# Interface replacements in a minibinder against TsaE

The target is the bacterial tRNA threonylcarbamoyladenosine biosynthesis protein TsaE.

Target sequence: MKIDLSSSDETELLGAALWRALPKKCLLFLYGDLGAGKTTLVRGLLRAAGHAGSVKSPTYSLVEEYRLADRAVFHFDLYRLKDPEELEWMGINDYLQQDALCCVEWPQMGEGYLPAADLELRLGYHGEGRSIEINALAESLKNTLVIDWKNKDLLL

Starting minibinder sequence: SEEFEEYVRNLFDYFVANRGKGFTEEDKEAVFERILELLRKAAREGGEEAQQKLKRKIFRSLLKRAKKNGALTFEEALAILERIAQ

Computed backbone of the complex, before any changes:
């Protein structure tokens, strides 16, 4: 599934649509270069979830926890990861086993220490805007997640 | 560097939160300061590569003890660091 995003506002709207569509427990991998919109998408998701504060990528802190009224969101950024084994040291599996939406930026840095994602998003440049490729990998999502981007929505 | 040391502090804090038992805030600080002392020495003596190698040895040793005993205590952490320091 592919979507063209003409602005950062549309990237945030996609994040909001993901929040509405995805199950309470879900592992989301975000791929893309610096500036591709990964953190902007997570910001839109968290705003839809009811978070009022700033959202910055946790590049040095590894994870930021958001425990919201409806469900939890864990935001990871693995950009600075020197050794994938560090994920085991920090107890990544204890986070992944929780009933939460886990958003992982730079998941390739943790190769070998992350399970398969439920959903993968690949953000790239498209002209002056962005493009996103959405790949549902979990069986519960593969044939049930539908794009309704005319109405700025995703349906499960 | 300050960025590296902040990163190691966060990694250690998560490690203790998930695998530690009975750590006071003072205990965590004492263990972290010892870790940092050892890492700084490794950097001075063998550069970044030696520092990264020692970081890996420390955390692998702490994790192995935590898995064996179900959790890591303050005393066990210090004992491991002193053994590594020899």

All structures and binding outcomes here are computed predictions, and none is measured.

## Helix 1 and the target backbone

The first candidate makes two replacements in the starting binder, which is the initial baseline: N to K at position 10 and R to Y at position 19. N10 hydrogen-bonds to the backbone of target Y60 and rests against S61, while R19 bonds to the backbone of target E88 and W89. In terms of predicted binding, the pair is a large step backward. No reliable complex emerges. Either replacement could disrupt a backbone hydrogen bond, and this candidate cannot separate their effects.

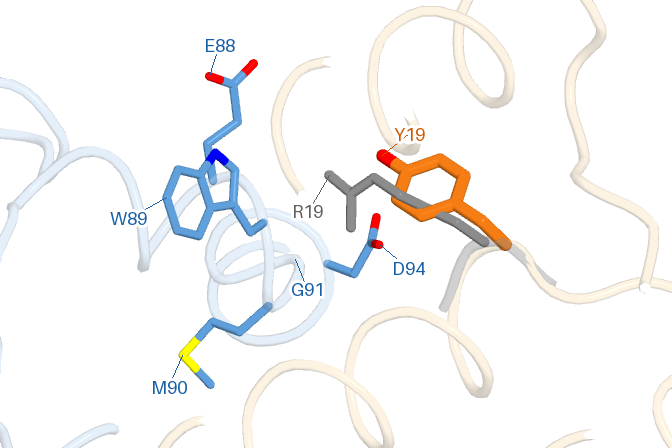
R to Y at position 19, overlaid on the earlier pose, with the old side chain gray, the new one orange and target residues including E88 and W89 blue. In every panel, a dashed line is a polar contact in that particular model; only those that persist from model to model count as bonds in the text.

The next replacement is Y to L at position 14, where the binder's tyrosine bonds to the backbone of target S61 and V63 and lies against V63 and M90. The computed outcome, relative to the baseline, is a large loss. The binder cannot be placed with confidence. Leucine is hydrophobic but shorter and branched, so it may neither cover this surface as a ring does nor compensate with polar contacts.

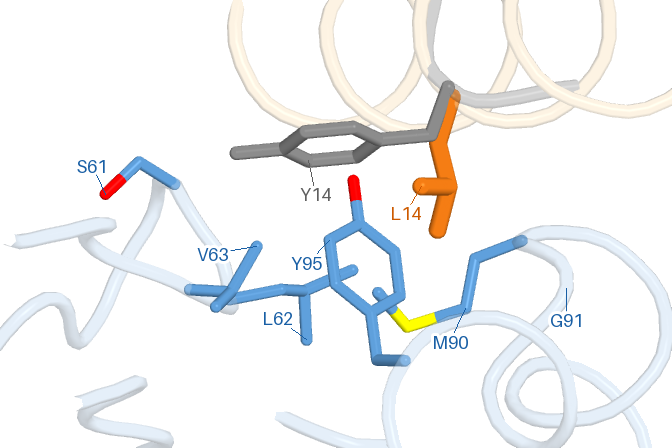
Y to L at position 14, overlaid on the earlier pose beside target S61, V63 and M90.

R to K at position 19 alters the binder side chain that bonds to the backbone of target E88 and W89. When it is applied, binding is expected to persist about unchanged, and the baseline is kept. K19 makes no lasting contact with the target, which suggests that arginine's hydrogen bonds bring little net benefit, perhaps because a long, flexible side chain is costly to hold still.

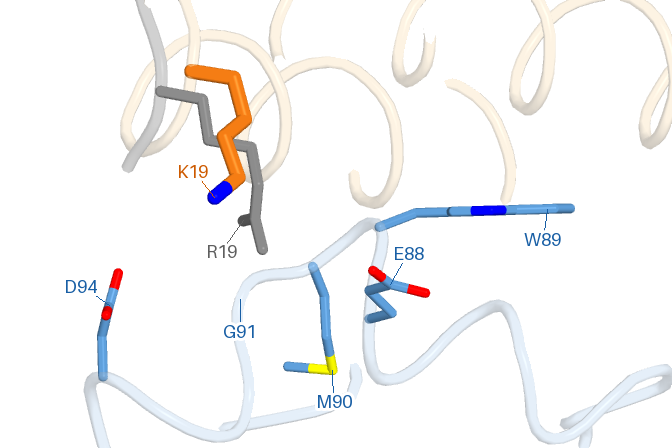
R to K at position 19, with target E88, W89 and D94.

Another candidate combines Y to D at position 7 with N to Y at position 10. Binder Y7 touches target L62 and E86 and hydrogen-bonds to the latter, while binder N10 meets target Y60 and S61. The prediction places this pair far below the baseline. It yields no dependable bound arrangement. Aspartate may be repelled by target E86, and tyrosine may crowd the Y60 loop, but their shares of the loss are unresolved.

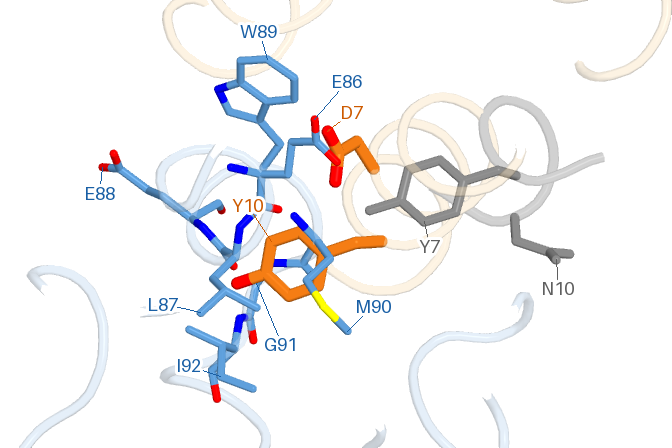
Y to D at position 7 and N to Y at position 10, overlaid on the earlier pose with target E86, W89 and M90.

R to H at position 19 again changes the binder's link to the backbone of target E88 and W89. For modelled binding, this is an improvement, and the candidate becomes the baseline. H19 bonds to the same residues, so the contacts alone do not explain the gain. One possibility is that a compact imidazole makes these bonds while giving up less freedom of motion than arginine.

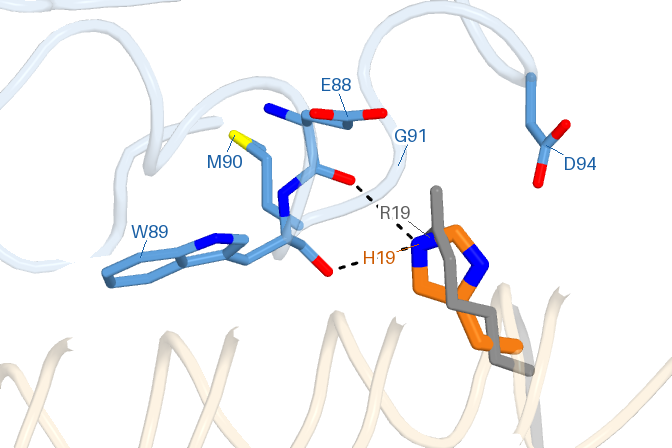
R to H at position 19, with target E88, W89 and G91.

Y to F at position 14 removes a hydroxyl from the binder. In this baseline, Y14 bonds to the backbone of target S61 and V63 and contacts S61, L62, V63 and M90. The predicted outcome is a wash, and tyrosine stays. F14 lacks the hydrogen bonds but sits against target V63, M90 and Y95. Set beside the leucine result, this suggests that the aromatic ring matters more than its hydroxyl.

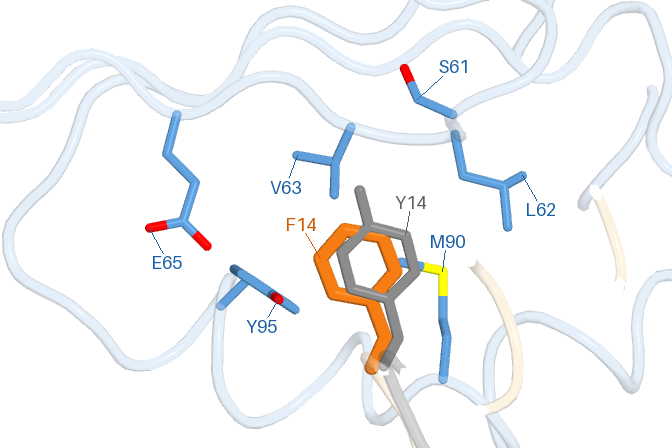
Y to F at position 14, with target S61, V63, M90 and Y95.

The following candidate pairs E to D at position 3 with Y to Q at position 14. Binder E3 touches and hydrogen-bonds to target Y60, and binder Y14 spans target S61 to V63 and M90. With both applied, binding is predicted to weaken. D3 keeps the Y60 contacts, while Q14 reaches target V63 and M90 and bonds to Y95 instead of the backbone. Loss of the ring is the likelier cause, although the shorter acid at position 3 may contribute.

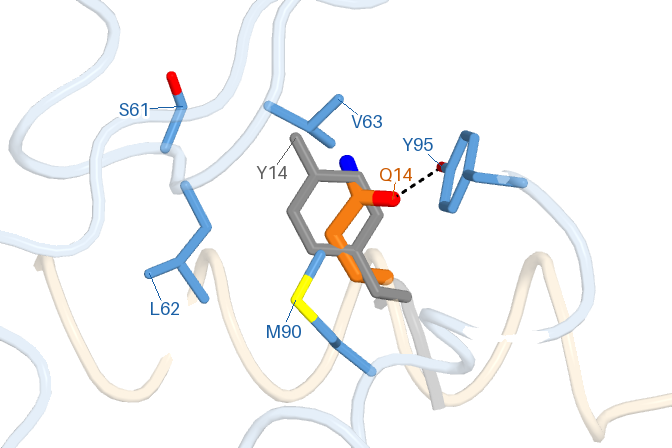
Y to Q at position 14, with target V63, M90 and Y95.

## Helices 1 and 3 around target E86 and W89

K to N at position 55 replaces a lysine on binder helix 3 that forms a salt bridge with target E86. The calculation puts this candidate below the baseline. N55 only grazes target W89. A short, neutral amide probably cannot span the distance to E86 and offers little in exchange for the ion pair.

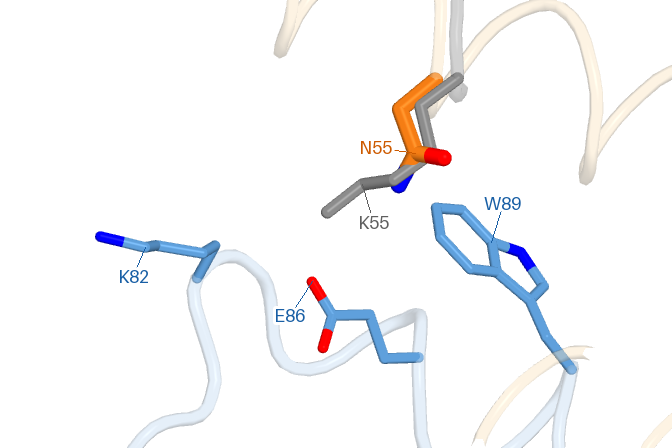
K to N at position 55, with target K82, E86 and W89.

L to V at position 11 comes together with K to I at position 55. Binder L11 nestles among target E86, W89 and M90, and binder K55 pairs with that same E86. In predicted binding, this is a major setback from the baseline. No trustworthy pose is found. Both new residues are shorter and branch close to the backbone, which could leave gaps against the target helix, but neither is tested alone.

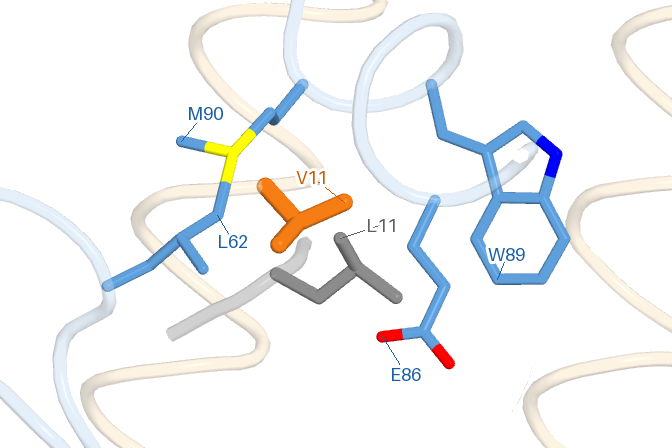
L to V at position 11, with target E86, W89 and M90.

Y to D at position 7 now appears by itself. The binder's tyrosine lies against target L62, R80 and E86 and hydrogen-bonds to E86. Compared with the baseline, the modelled result is a heavy loss. The complex is too uncertain for contacts to be read, but this replacement evidently needs no change at position 10 to do harm. It likely strips out a broad packing surface while setting a negative charge beside the target's glutamate.

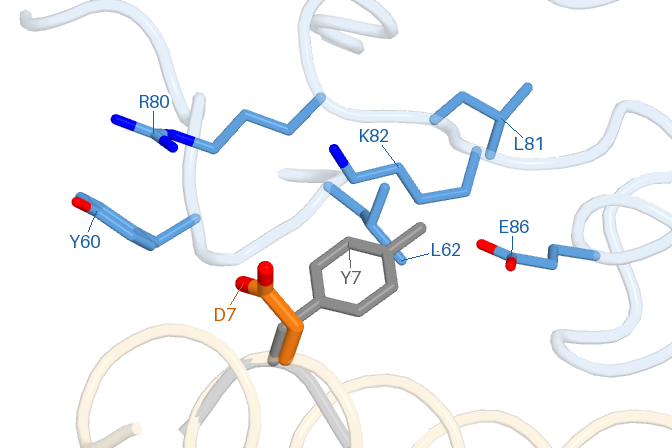
Y to D at position 7, overlaid on the earlier pose near target L62, R80 and E86.

L to F at position 11 enlarges the binder residue seated among target E86, W89 and M90. With this replacement, binding is expected to weaken sharply. The prediction settles on no convincing pose. Since phenylalanine is also hydrophobic, the problem is probably shape: a rigid ring may not fit the space that leucine fills.

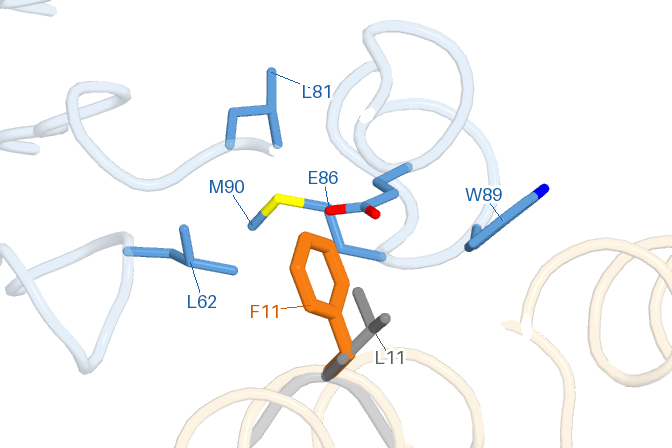
L to F at position 11, with target L62, E86, W89 and M90.

The next candidate carries Y to W at position 7 and R to I at position 56. Binder Y7 contacts target L62, R80 and E86, while binder R56 forms a salt bridge with target D83 and leans on W89. The prediction places the pair level with the baseline, and neither is adopted. W7 keeps a hydrogen bond to target E86 and touches Y60, L62, R80 and L81. I56 retains the contact with target W89 but loses D83. Both replacements may be tolerated, or a gain at one may offset a loss at the other.

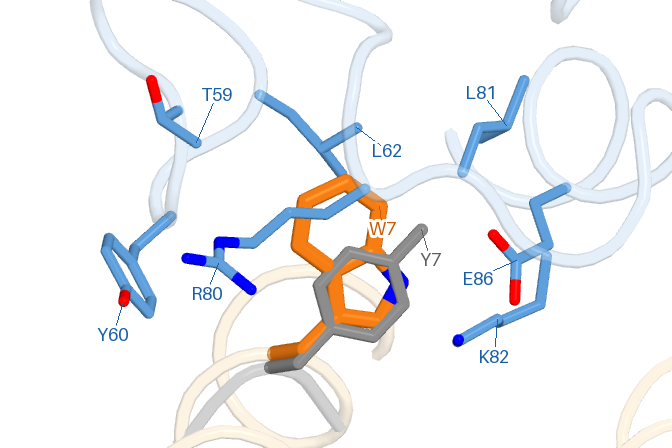
Y to W at position 7, with target Y60, L62, R80, L81 and E86.

H to Y at position 19 puts a larger ring where the binder's histidine bonds to the backbone of target E88 and W89. In computed binding, this is a long step back from the baseline. No reliable pose is available to explain it. Tyrosine carries its hydrogen-bonding group farther out, which may suit the present seating of the helix poorly.

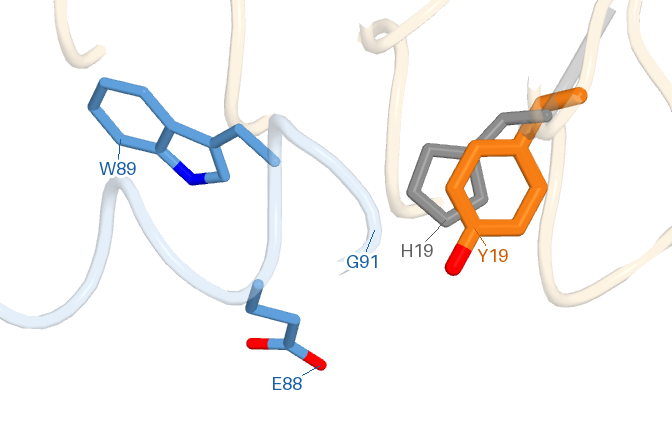
H to Y at position 19, overlaid on the earlier pose beside target E88, W89 and G91.

On binder helix 3, F to W at position 59 accompanies R to H at position 60. F59 rests on target W89, and R60 lies along target E85 in a salt bridge. The predicted outcome against the baseline is a severe loss. The binder's placement becomes uncertain. The larger indole may crowd W89, and the shorter, mostly neutral histidine is unlikely to preserve the ion pair; either or both could be responsible.

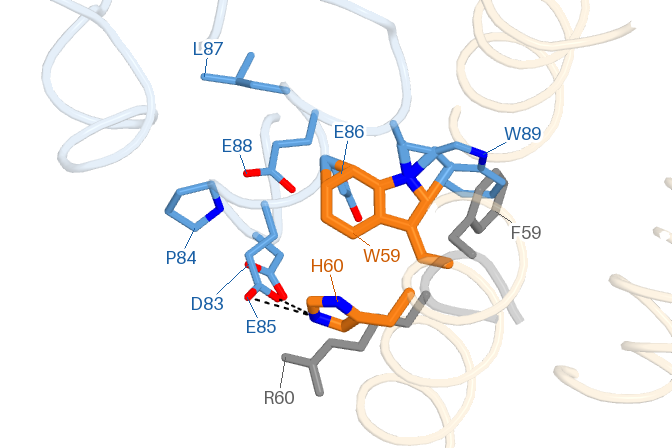
F to W at position 59 and R to H at position 60, with target E85, E88 and W89.

## Helix 1 beside the target strand

Y to R at position 14 is combined with H to Y at position 19. Binder Y14 covers target S61 to V63 and M90, and binder H19 bonds to the backbone of target E88 and W89. When both are applied, modelled binding weakens. R14 keeps contact with target V63 and M90, bonds to the V63 backbone and forms a salt bridge with E65. Y19 bonds to the backbone of target E88 and touches W89 and G91. The loss is smaller than with Y19 alone, so arginine appears to compensate in part, possibly through E65, and tyrosine can be accommodated at position 19 in some settings.

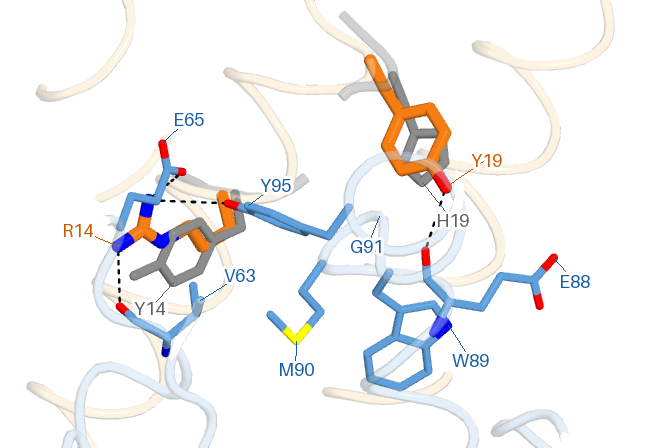
Y to R at position 14 and H to Y at position 19, with target V63, E65, E88 and W89.

A to K at position 17 lengthens a binder residue that has no consistent contact with the target. The calculation ranks this candidate above the baseline, and K17 is carried forward with H19. The lysine forms a salt bridge with target E65. It probably helps because it reaches this acid from a previously unused position, leaving the ring at position 14 in place.

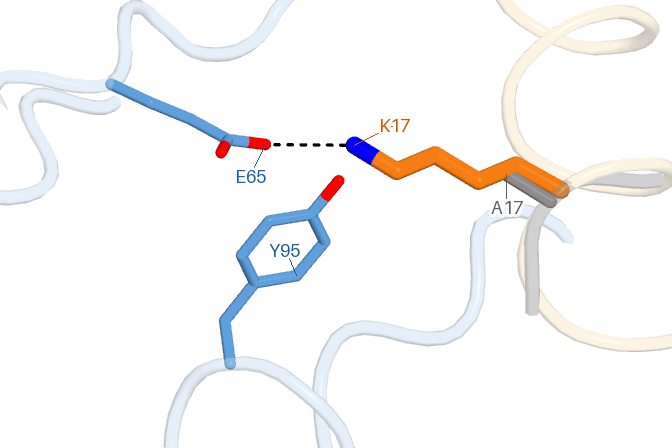
A to K at position 17, with target E65 and Y95.

## Helix 3 opposite the target helix

K to A at position 55 trims a binder side chain that, in this baseline, pairs with target E86 and also lies against W89. For predicted binding, this is a large step backward. A55 makes no sustained contact. Elsewhere, binder R60 gains contact with target W89, and binder Y14 loses its bond to the backbone of target S61. Removing both charge and bulk may let the binder shift, with effects reaching the other helix.

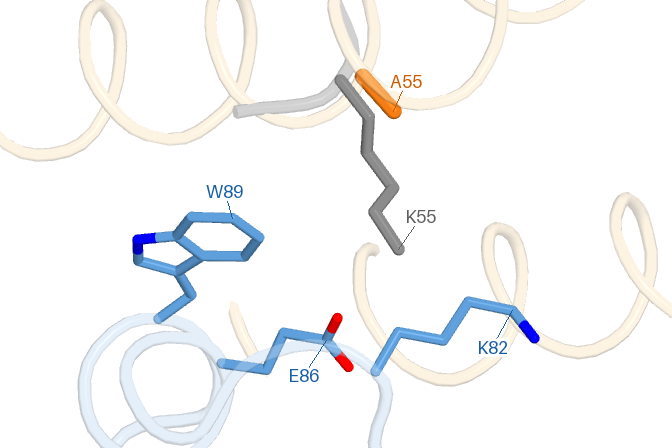
K to A at position 55, with target K82, E86 and W89.

Another candidate joins L to Q at position 54 with K to Y at position 55. Binder L54 has no regular partner on the target, whereas K55 engages target E86 and W89. The computed outcome relative to the baseline is a gain, and both replacements are kept. Y55 hydrogen-bonds to target E86 and lies against E86 and W89, while Q54 makes no persistent contact. Binder F4 now touches target K82, and binder Y14 loses contact with target L62. Tyrosine plausibly takes over lysine's polar role while offering a broader packing surface, but its effect is not isolated from that of Q54.

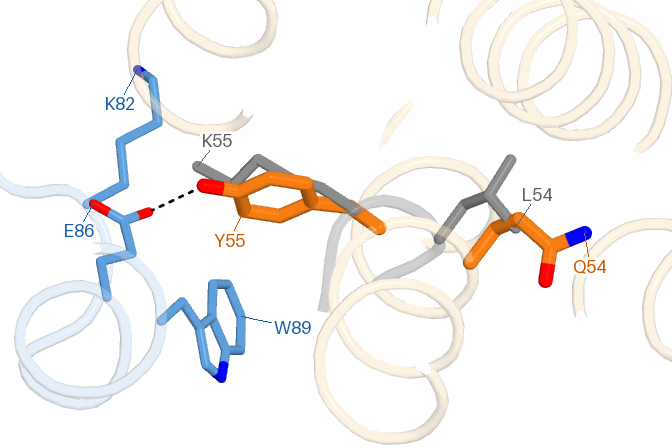
L to Q at position 54 and K to Y at position 55, with target K82, E86 and W89.

## The whole interface

This last candidate is the best design overall. It carries K17, H19, Q54 and Y55, has a confidently modelled interface, and is predicted to bind far better than the starting minibinder.

Final sequence: SEEFEEYVRNLFDYFVKNHGKGFTEEDKEAVFERILELLRKAAREGGEEAQQKQYRKIFRSLLKRAKKNGALTFEEALAILERIAQ

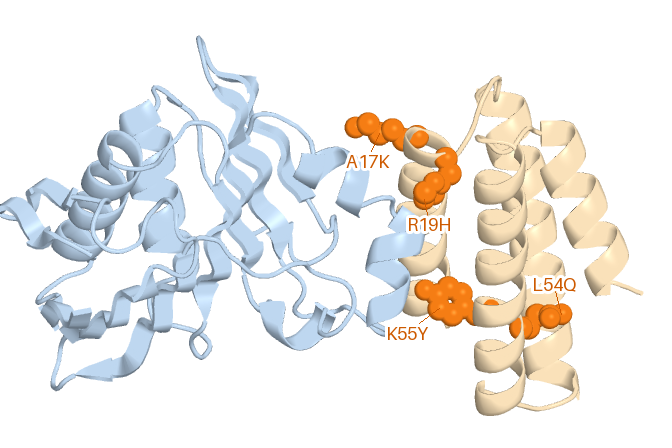
The final complex, with the target pale blue, the binder pale orange and side chains that differ from the start as orange spheres.

The predictions favor a binder that packs closely around target E86, W89 and M90, using L11, F15, Y55 and F59. Position 7 suits an aromatic residue able to donate a hydrogen bond to target E86, and position 14 does best with a ring, tyrosine or phenylalanine, over target V63 and M90. Position 55 appears to need enough length to reach target E86 and W89, with a polar tip for the acid; tyrosine, alongside Q54, fares best.

Around this core, the predictions favor histidine at position 19 against the target backbone and lysine at position 17 opposite target E65. Binder N10 and N18 add backbone hydrogen bonds, and binder R56, R60 and K67 pair with target D83, E85 and E88, although none of these is tested alone.

The single replacements predicted to weaken binding, and so best avoided, are aspartate at position 7, phenylalanine at 11, leucine at 14, tyrosine at 19, and alanine or asparagine at 55. Valine at 11 and the changes at 10, 59 and 60 fare poorly in pairs, so the case against each is less certain.